# Shaping a helical minibinder against an ankyrin repeat protein

The starting design is a 65-residue, three-helix minibinder that lays its first helix across a largely helical surface of its target, an ankyrin repeat domain-containing protein from Flavobacteriaceae. Every structure here is predicted, and every binding outcome is inferred from those models rather than measured.

Target sequence: MSKLKEFTEAYDSLFKLVASHDTSPDDEPWFFEEVNKLIIKHGNEVAIKFAQNEKWPEYTFELLVKSGLREIPKETLLSYLQTDNEDNMYCTAFALAACGYQEGFDILKAFANQSHPLSKNTHPIADILPDLEYIQDDRTKEIKDLCEEYL

Starting binder: RFLHYLTAQLVSFINRRIIAMEVKDEEIIKLFEELEKLAEKVMKDEKYREEFKKLAEEIERRLDQ

Predicted complex (target, then binder):
């Protein structure tokens, strides 16, 4: 059985425990912790291939970086910026920033001050500010300030 | 935003089941196509979440037969 198939089956088993019927706010930290264990066990390249095979890779990359994935080639993530979809742009920018790439921080800043053409429905305080806690990088300080100044 | 992840992941999960089981039932495939469209609506407006959950449950019920 391939490493990708093993990862996918384990991920689906975890996902089934949190799926749709009864989502709780407490399920999110637990799920990210368990996915982190899968990333460590199977390796970064397997996790990246898993995300690339998803119907919406951008959402999965955001989930994986929130689960601790960091070593993603910049070019892999940059390809997903060719979109007119707000969530795809945000998810990709978040993953880029979490991996330390300046392009991600530039886009998140434009979302935080609402200057990005796709940022209309992404709220700086409700949506962006909590997500910045997943990024260990000094470049988040200006973005946090912009989010907190939004009215 | 966790709900958007769950919505996207549930669609992917069901798709992987359909492929793995080599499902050829045209009604299940049509229902899955409707699920994909409904997922995009849920990501824009949470009022569609209950309808999405019911459709996903119906597809899974048929897959379990």
């Amino acid at each position: 059985m391939s490493k990708l198939k093993e990862f996918t089956e384990a991920y689906d088993s975890l996902f089934k425990l949190v799926a749709s019927h009864d989502t709780s706010p407490d399920d999110e930290p637990w799920f990210f912790e368990e996915v982190n264990k899968l990333i460590i066990k199977h390796g970064n390249e397997v996790a990246i291939k898993f995300a690339q095979n998803e119907k919406w890779p951008e959402y999965t990359f955001e989930l994986l970086v929130k689960s601790g994935l960091r070593e993603i080639p910049k070019e892999t993530l940059l390809s997903y910026l060719q979109t007119d979809n707000e969530d795809n742009m945000y998810c990709t920018a978040f993953a880029l920033a979490a991996c330390g790439y300046q392009e991600g921080f530039d886009i998140l800043k434009a979302f935080a001050n609402q200057s990005h053409p796709l940022s209309k429905n992404t709220h700086p305080i409700a949506d962006i500010l909590p997500d910045l806690e997943y990024i260990q990088d000094d470049r988040t300080k200006e973005i946090k300030d912009l989010c907190e100044e939004y009215l | 935003r966790f709900l958007h992840y769950l919505t996207a992941q549930l669609v992917s999960f069901i798709n992987r089941r359909i492929i793995a089981m080599e499902v050829k039932d045209e009604e299940i495939i049509k229902l899955f196509e409707e699920l994909e469209k409904l997922a995009e609506k849920v990501m824009k407006d949470e009022k569609y979440r209950e309808e999405f959950k019911k459709l996903a449950e119906e597809i899974e019920r048929r897959l379990d037969q």

At the binder's N-terminus, Arg1 pairs with target carboxylates and Phe2 rests against target Phe31 and Phe32. Midway along the helix, binder Gln9 hydrogen-bonds to target Tyr11, Glu54 and Thr60, while binder Leu6, Leu10 and Phe13 gather around target Phe15. Farther on, binder Arg16 bridges target Asp12 and Glu54. The second helix meets target Lys55 and Tyr59, and the third just reaches the interface.

## Along the first helix

The first design, R16I+E40R, is predicted to diminish binding. Binder Ile16 gives up the salt bridges to target Asp12 and Glu54. On the second helix, Arg40 reaches target Trp56 and hydrogen-bonds to target Asn88, where glutamate had no lasting partner. The lost bridges probably outweigh that gain, though the substitutions are not separated.

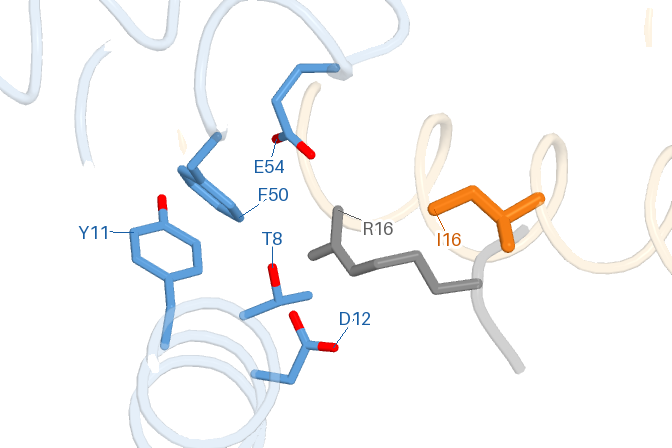
R16I beside target Thr8, Asp12 and Glu54, with the old side chain gray, the new one orange and target residues blue. These views use one predicted model apiece and draw its polar contacts as dashes; the discussion ignores those that don't recur across predictions.

With L10V+R16K, computed binding also goes down from the start. Binder Val10 still touches target Phe15, and binder Lys16 keeps the salt bridges but loses target Thr8. Keeping the chemical classes is evidently not enough: the smaller hydrophobe, the loss of arginine's broad guanidinium group, or both may be responsible.

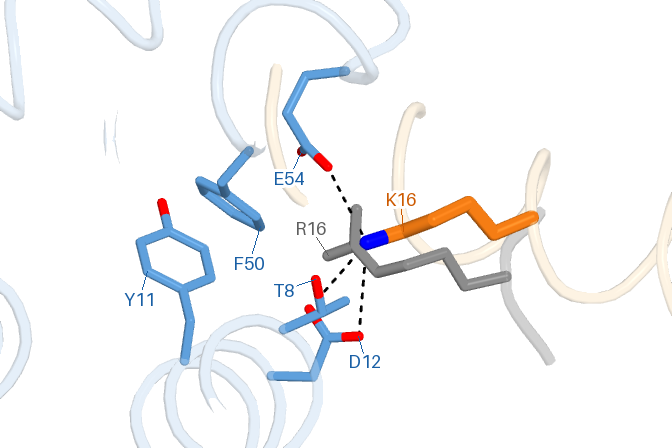
R16K with target Thr8, Asp12 and Glu54.

F2W+H4K is predicted to boost binding and becomes the best design so far. Binder Trp2 keeps phenylalanine's contacts with target Asp27, Glu28, Phe31 and Phe32, and trades target Thr23 for Val18. Binder Lys4 lies against target Tyr59, as histidine did, and adds a salt bridge to target Asp87. The larger ring and the new charge pair could each contribute.

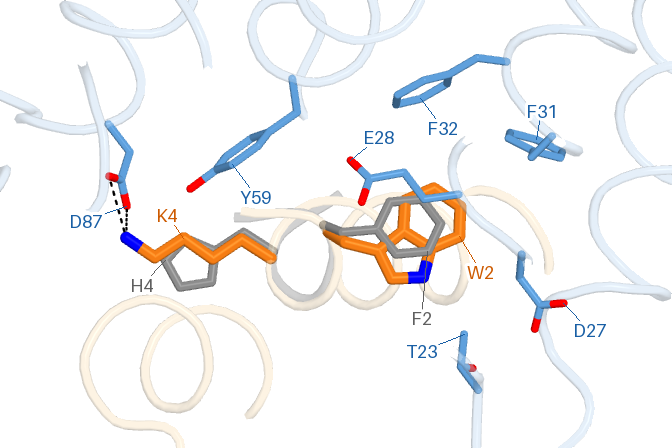
F2W+H4K among target Phe31, Phe32, Tyr59 and Asp87.

Adding V11R+E57N leaves computed binding about level, and neither is kept. Binder position 11 exchanges valine's contact with target Trp56 for arginine's with target Lys55, apparently an even trade. Position 57, on the binder's third helix, has no persistent target contact either way.

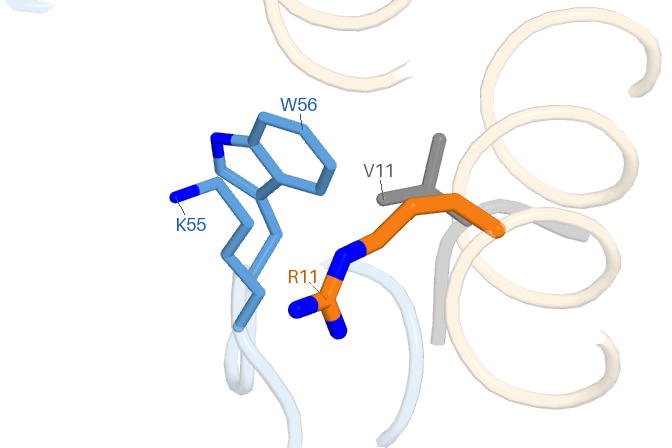
V11R next to target Lys55 and Trp56.

F13Y makes little difference to predicted binding and is set aside. The binder's ring stays against target Asp12 and Phe15 while losing target Lys16, and the added hydroxyl finds no hydrogen-bond partner on the target.

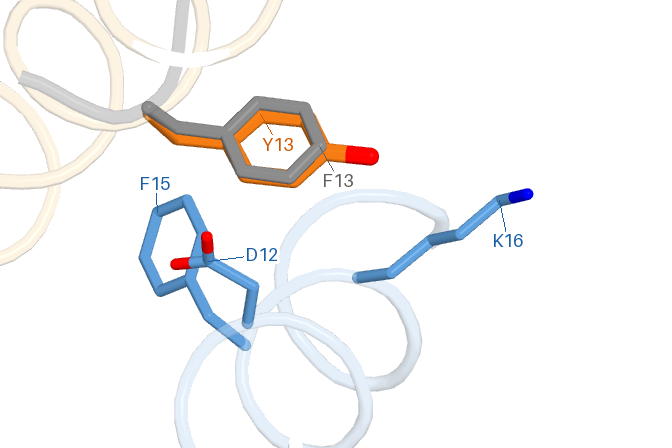
F13Y with target Asp12, Phe15 and Lys16.

Computed binding goes down sharply with R16L. In the best design so far, binder Arg16 lies against target Thr8 and Phe50 and pairs with target Asp12 and Glu54. Leucine, shorter and uncharged, holds none of these. Because the substitution comes alone, it is good evidence that this acidic site needs a long, positive side chain.

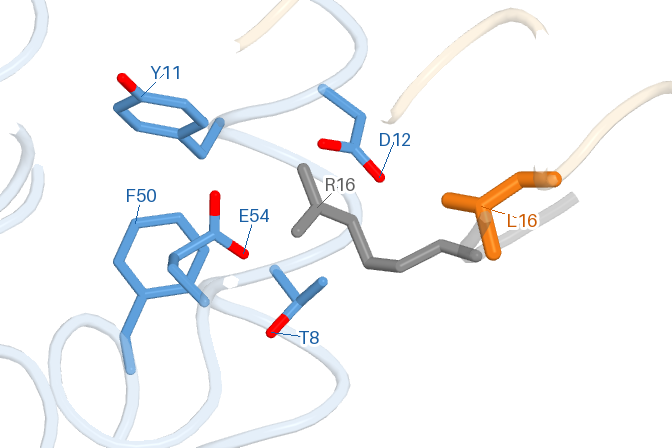
R16L near target Thr8, Asp12, Phe50 and Glu54.

## The first helix and its second-helix flank

A8K+E36R is predicted to diminish binding. On the binder's second helix, Glu36 formed a salt bridge with target Lys55, and Arg36 puts a like charge there instead. Binder Lys8 keeps alanine's contacts with target Trp56 and Tyr59, but binder Lys4, one turn away, loses target Tyr59 and Asp87. Repulsion and crowding are both plausible causes.

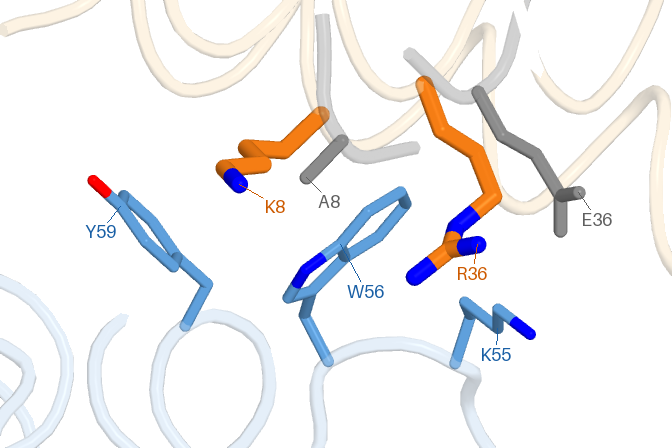
A8K+E36R alongside target Lys55, Trp56 and Tyr59.

The next design carries W2F+F13I, and its computed binding goes down. Binder Phe2 regains target Thr23 but lets go of target Phe32, while binder Ile13 keeps target Asp12 and Phe15 and loses Lys16. This fits a preference for the larger ring at position 2, although removing the ring at 13 may also cost something.

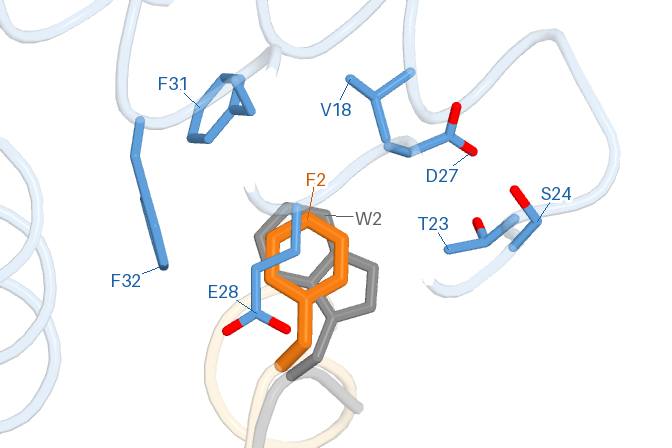
W2F amid target Val18, Thr23, Phe31 and Phe32.

Q9L+A39E is likewise predicted to diminish binding. Binder Leu9 touches target Tyr11, Phe15 and Phe31 but cannot make glutamine's hydrogen bonds to target Tyr11 and Thr60. Binder Glu39 keeps alanine's contact with target Trp56, hydrogen-bonds to it and pairs with target Lys55. Since those additions look favorable, suspicion falls on losing the glutamine.

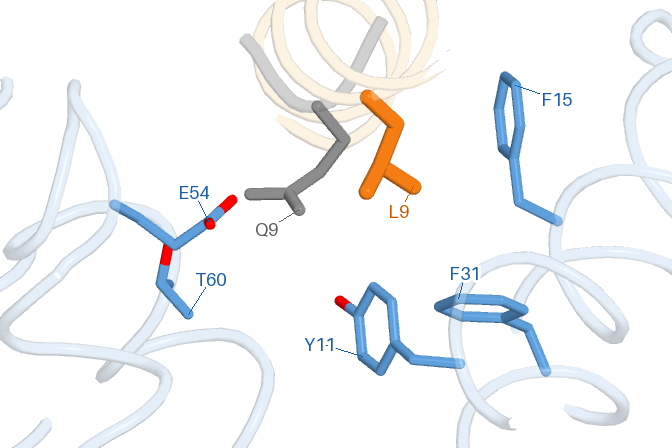
Q9L with target Tyr11, Phe15, Phe31 and Thr60.

Computed binding holds steady with E40Y, which is not carried forward. Binder Glu40 only grazes target Trp56, whereas tyrosine rests against it and forms a hydrogen bond. The contacts do not explain why this brings no benefit.

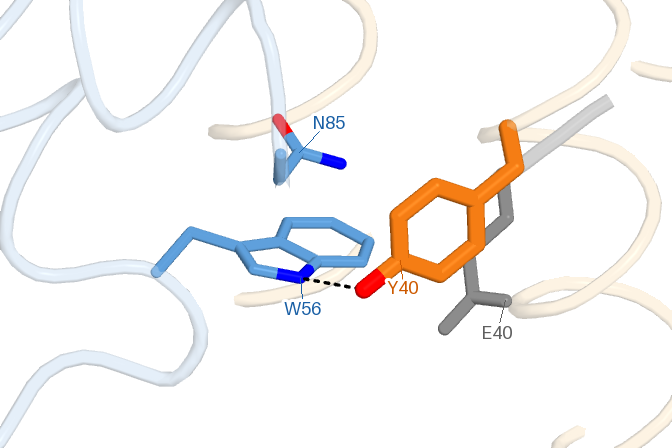
E40Y beside target Trp56 and Asn85.

E40I also leaves predicted binding essentially unchanged. Isoleucine makes no sustained contact with the target, so the glutamate's faint touch on target Trp56 seems dispensable.

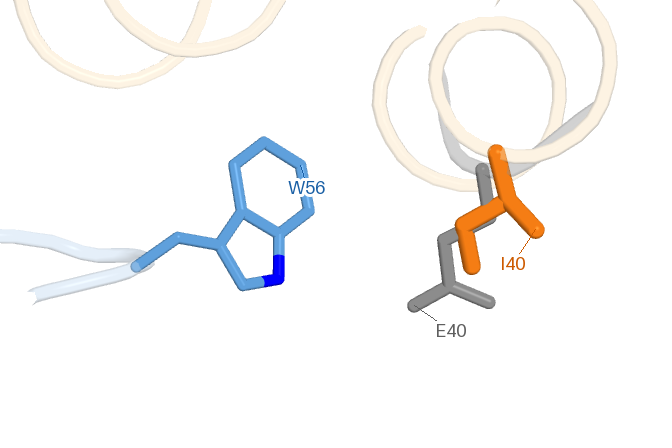
E40I near target Trp56.

With Q9F+S12G, computed binding goes down. Binder Phe9 sits against target Tyr11 and Phe15 without glutamine's hydrogen bonds. Binder Gly12 drops serine's marginal contacts with target Glu54 and Lys55, and glycine can also loosen a helix. Both hydrophobic replacements of binder Gln9 thus point to a need for polar groups here, though neither comes alone.

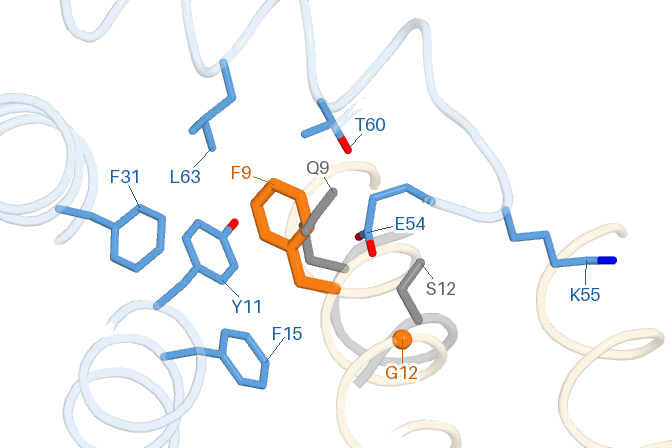
Q9F+S12G among target Tyr11, Phe15, Glu54, Lys55 and Thr60.

E40A has no appreciable effect on computed binding, and the binder keeps Glu40. Alanine falls short of target Trp56. With acidic, aromatic, branched and small side chains all faring alike, this position appears peripheral.

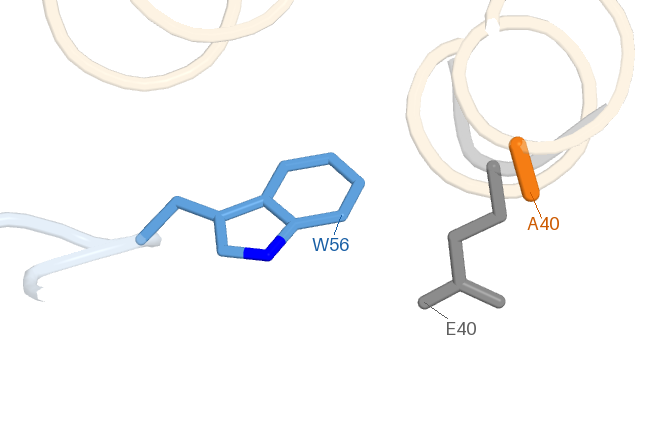
E40A and target Trp56.

## Around target Phe15 and the adjoining loop

L10E+R16I is predicted to diminish binding greatly. Binder Glu10 loses leucine's contact with target Phe15, an aromatic surface poorly suited to a carboxylate, and binder Ile16 again abandons target Asp12 and Glu54. Replacing the arginine alone has already produced a large drop, so the glutamate's share is uncertain.

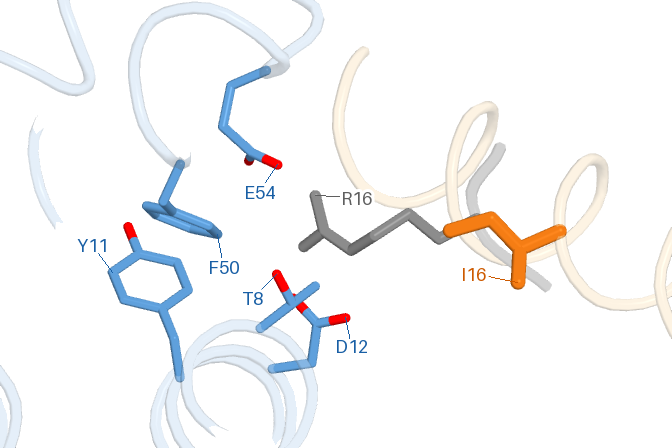
R16I with target Thr8, Asp12, Phe50 and Glu54.

On the binder's third helix, K53L+E57R leaves computed binding about where it was and is not kept. Binder Lys53 only brushes target Asp22, and leucine does not engage it. Position 57 again makes no lasting contact, even with its charge reversed.

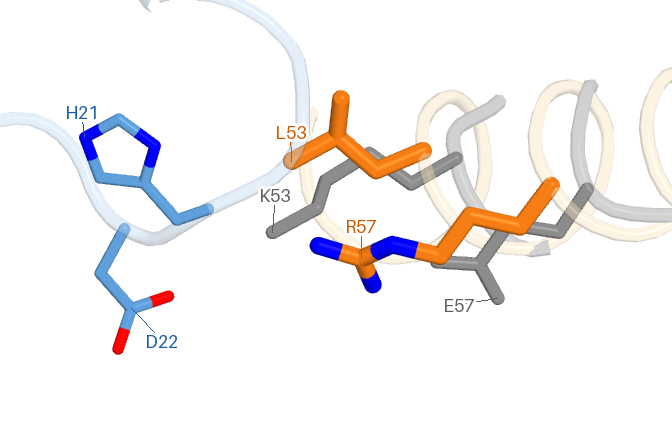
K53L+E57R with target His21 and Asp22.

Computed binding goes up with L10W, which joins Trp2 and Lys4 in the best design so far. Leucine touched only target Phe15, while the indole keeps that contact and extends to Ala19 and Ser20 in the target's loop. Nearby, binder Leu3 meets target Asp22, binder Leu6 meets target Val18, and binder Arg49 hydrogen-bonds to the backbone of target Ala19. The broad ring probably helps by covering surface that leucine cannot reach.

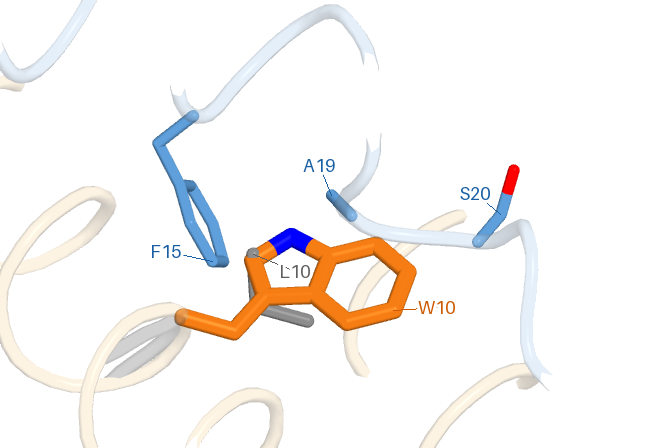
L10W beside target Phe15, Ala19 and Ser20.

## The N-terminal turns and their aromatic neighbors

W2K is predicted to diminish binding. Binder Lys2 forms a salt bridge with target Asp27 and touches target Ser24, but gives up tryptophan's contacts with target Val18, Glu28, Phe31 and Phe32. Despite the acidic residues around it, this site seems to reward hydrophobic burial more than charge pairing.

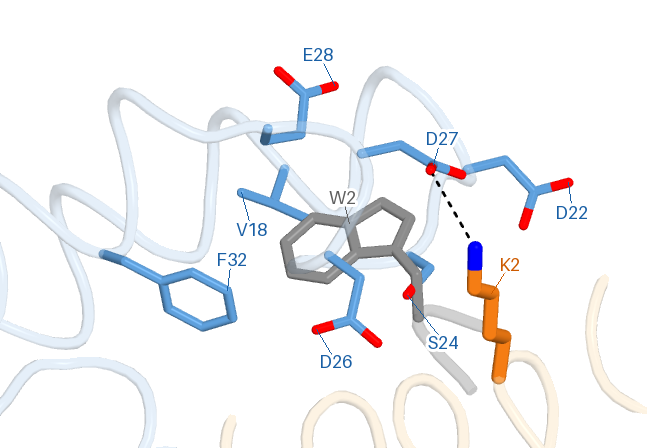
W2K among target Val18, Ser24, Asp27, Glu28 and Phe32.

Y5M+M43F is predicted to boost binding, and both substitutions are kept. Binder Met5 stays against target Phe32, Glu62 and Leu63, while shedding tyrosine's contact with target Tyr59 and its hydrogen bonds to target Glu62 and Lys66. On the second helix, Phe43 meets target Trp56 and Tyr59, as methionine did. A flexible chain may fit better at position 5, or a ring may suit the aromatic neighbors of 43, but the contacts do not settle which matters.

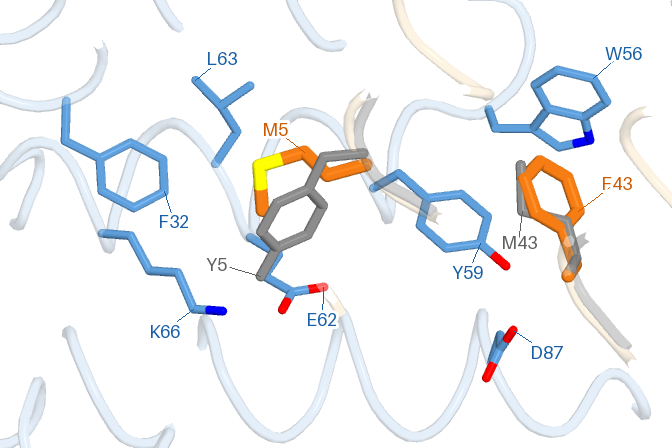
Y5M+M43F with target Phe32, Trp56, Tyr59, Glu62, Leu63 and Lys66.

L6M+S12G scarcely moves computed binding and is left out. Binder Met6 adds target Phe15 and Phe31 to leucine's contact with target Val18, while binder Gly12 retains only a glancing touch on target Glu54. Both substitutions may be neutral, or a gain at one may offset a cost at the other.

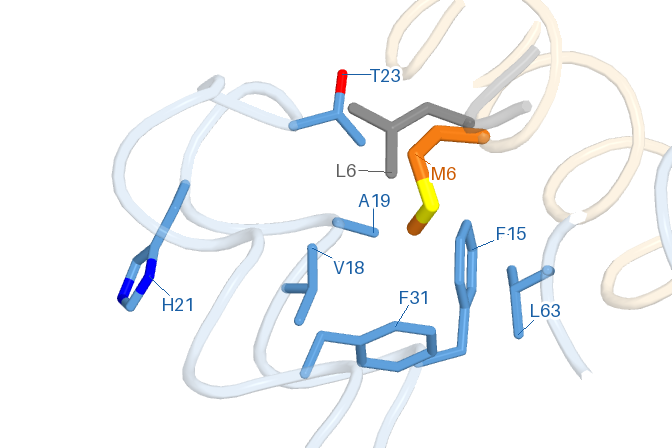
L6M near target Phe15, Val18 and Phe31.

## The whole interface

The best design overall carries F2W+H4K+Y5M+L10W+M43F. Its computed binding is far above that of the start, and its interface is predicted with confidence.

Final binder: RWLKMLTAQWVSFINRRIIAMEVKDEEIIKLFEELEKLAEKVFKDEKYREEFKKLAEEIERRLDQ

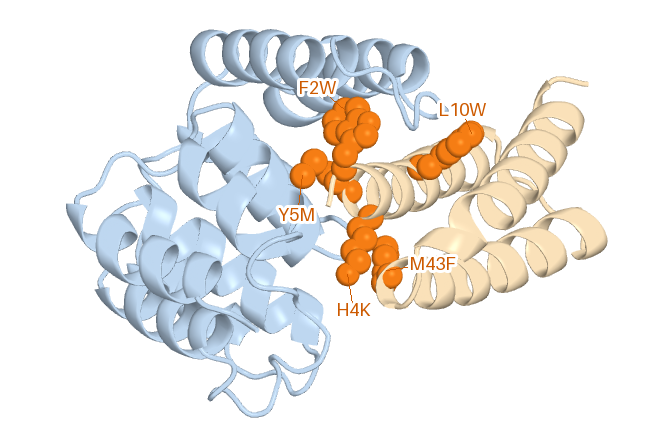
The final complex, with the target pale blue, the binder pale orange and side chains that differ from the start as orange spheres.

The predictions favor a first helix that combines large hydrophobic groups with well-placed polar ones. The clearest evidence, from single substitutions, supports binder Trp2 against target Val18, Phe31 and Phe32, binder Trp10 across target Phe15, Ala19 and Ser20, and binder Arg16 between target Asp12 and Glu54.

Paired substitutions give more tentative support to a hydrogen-bonding glutamine at binder position 9, a small residue at 8, lysine at 4 facing target Asp87, and glutamate at 36 facing target Lys55. Binder Met5 and Phe43 are favored as a pair, the first against target Phe32 and Leu63 and the second against target Trp56 and Tyr59.

The models argue against replacing binder Arg16 with a hydrophobe or trading Trp2 for a salt bridge, and, less firmly, against a hydrophobe at 9 or a positive charge at 36. Binder positions 40 and 57 tolerate every side chain tried, with no predicted gain from any of them.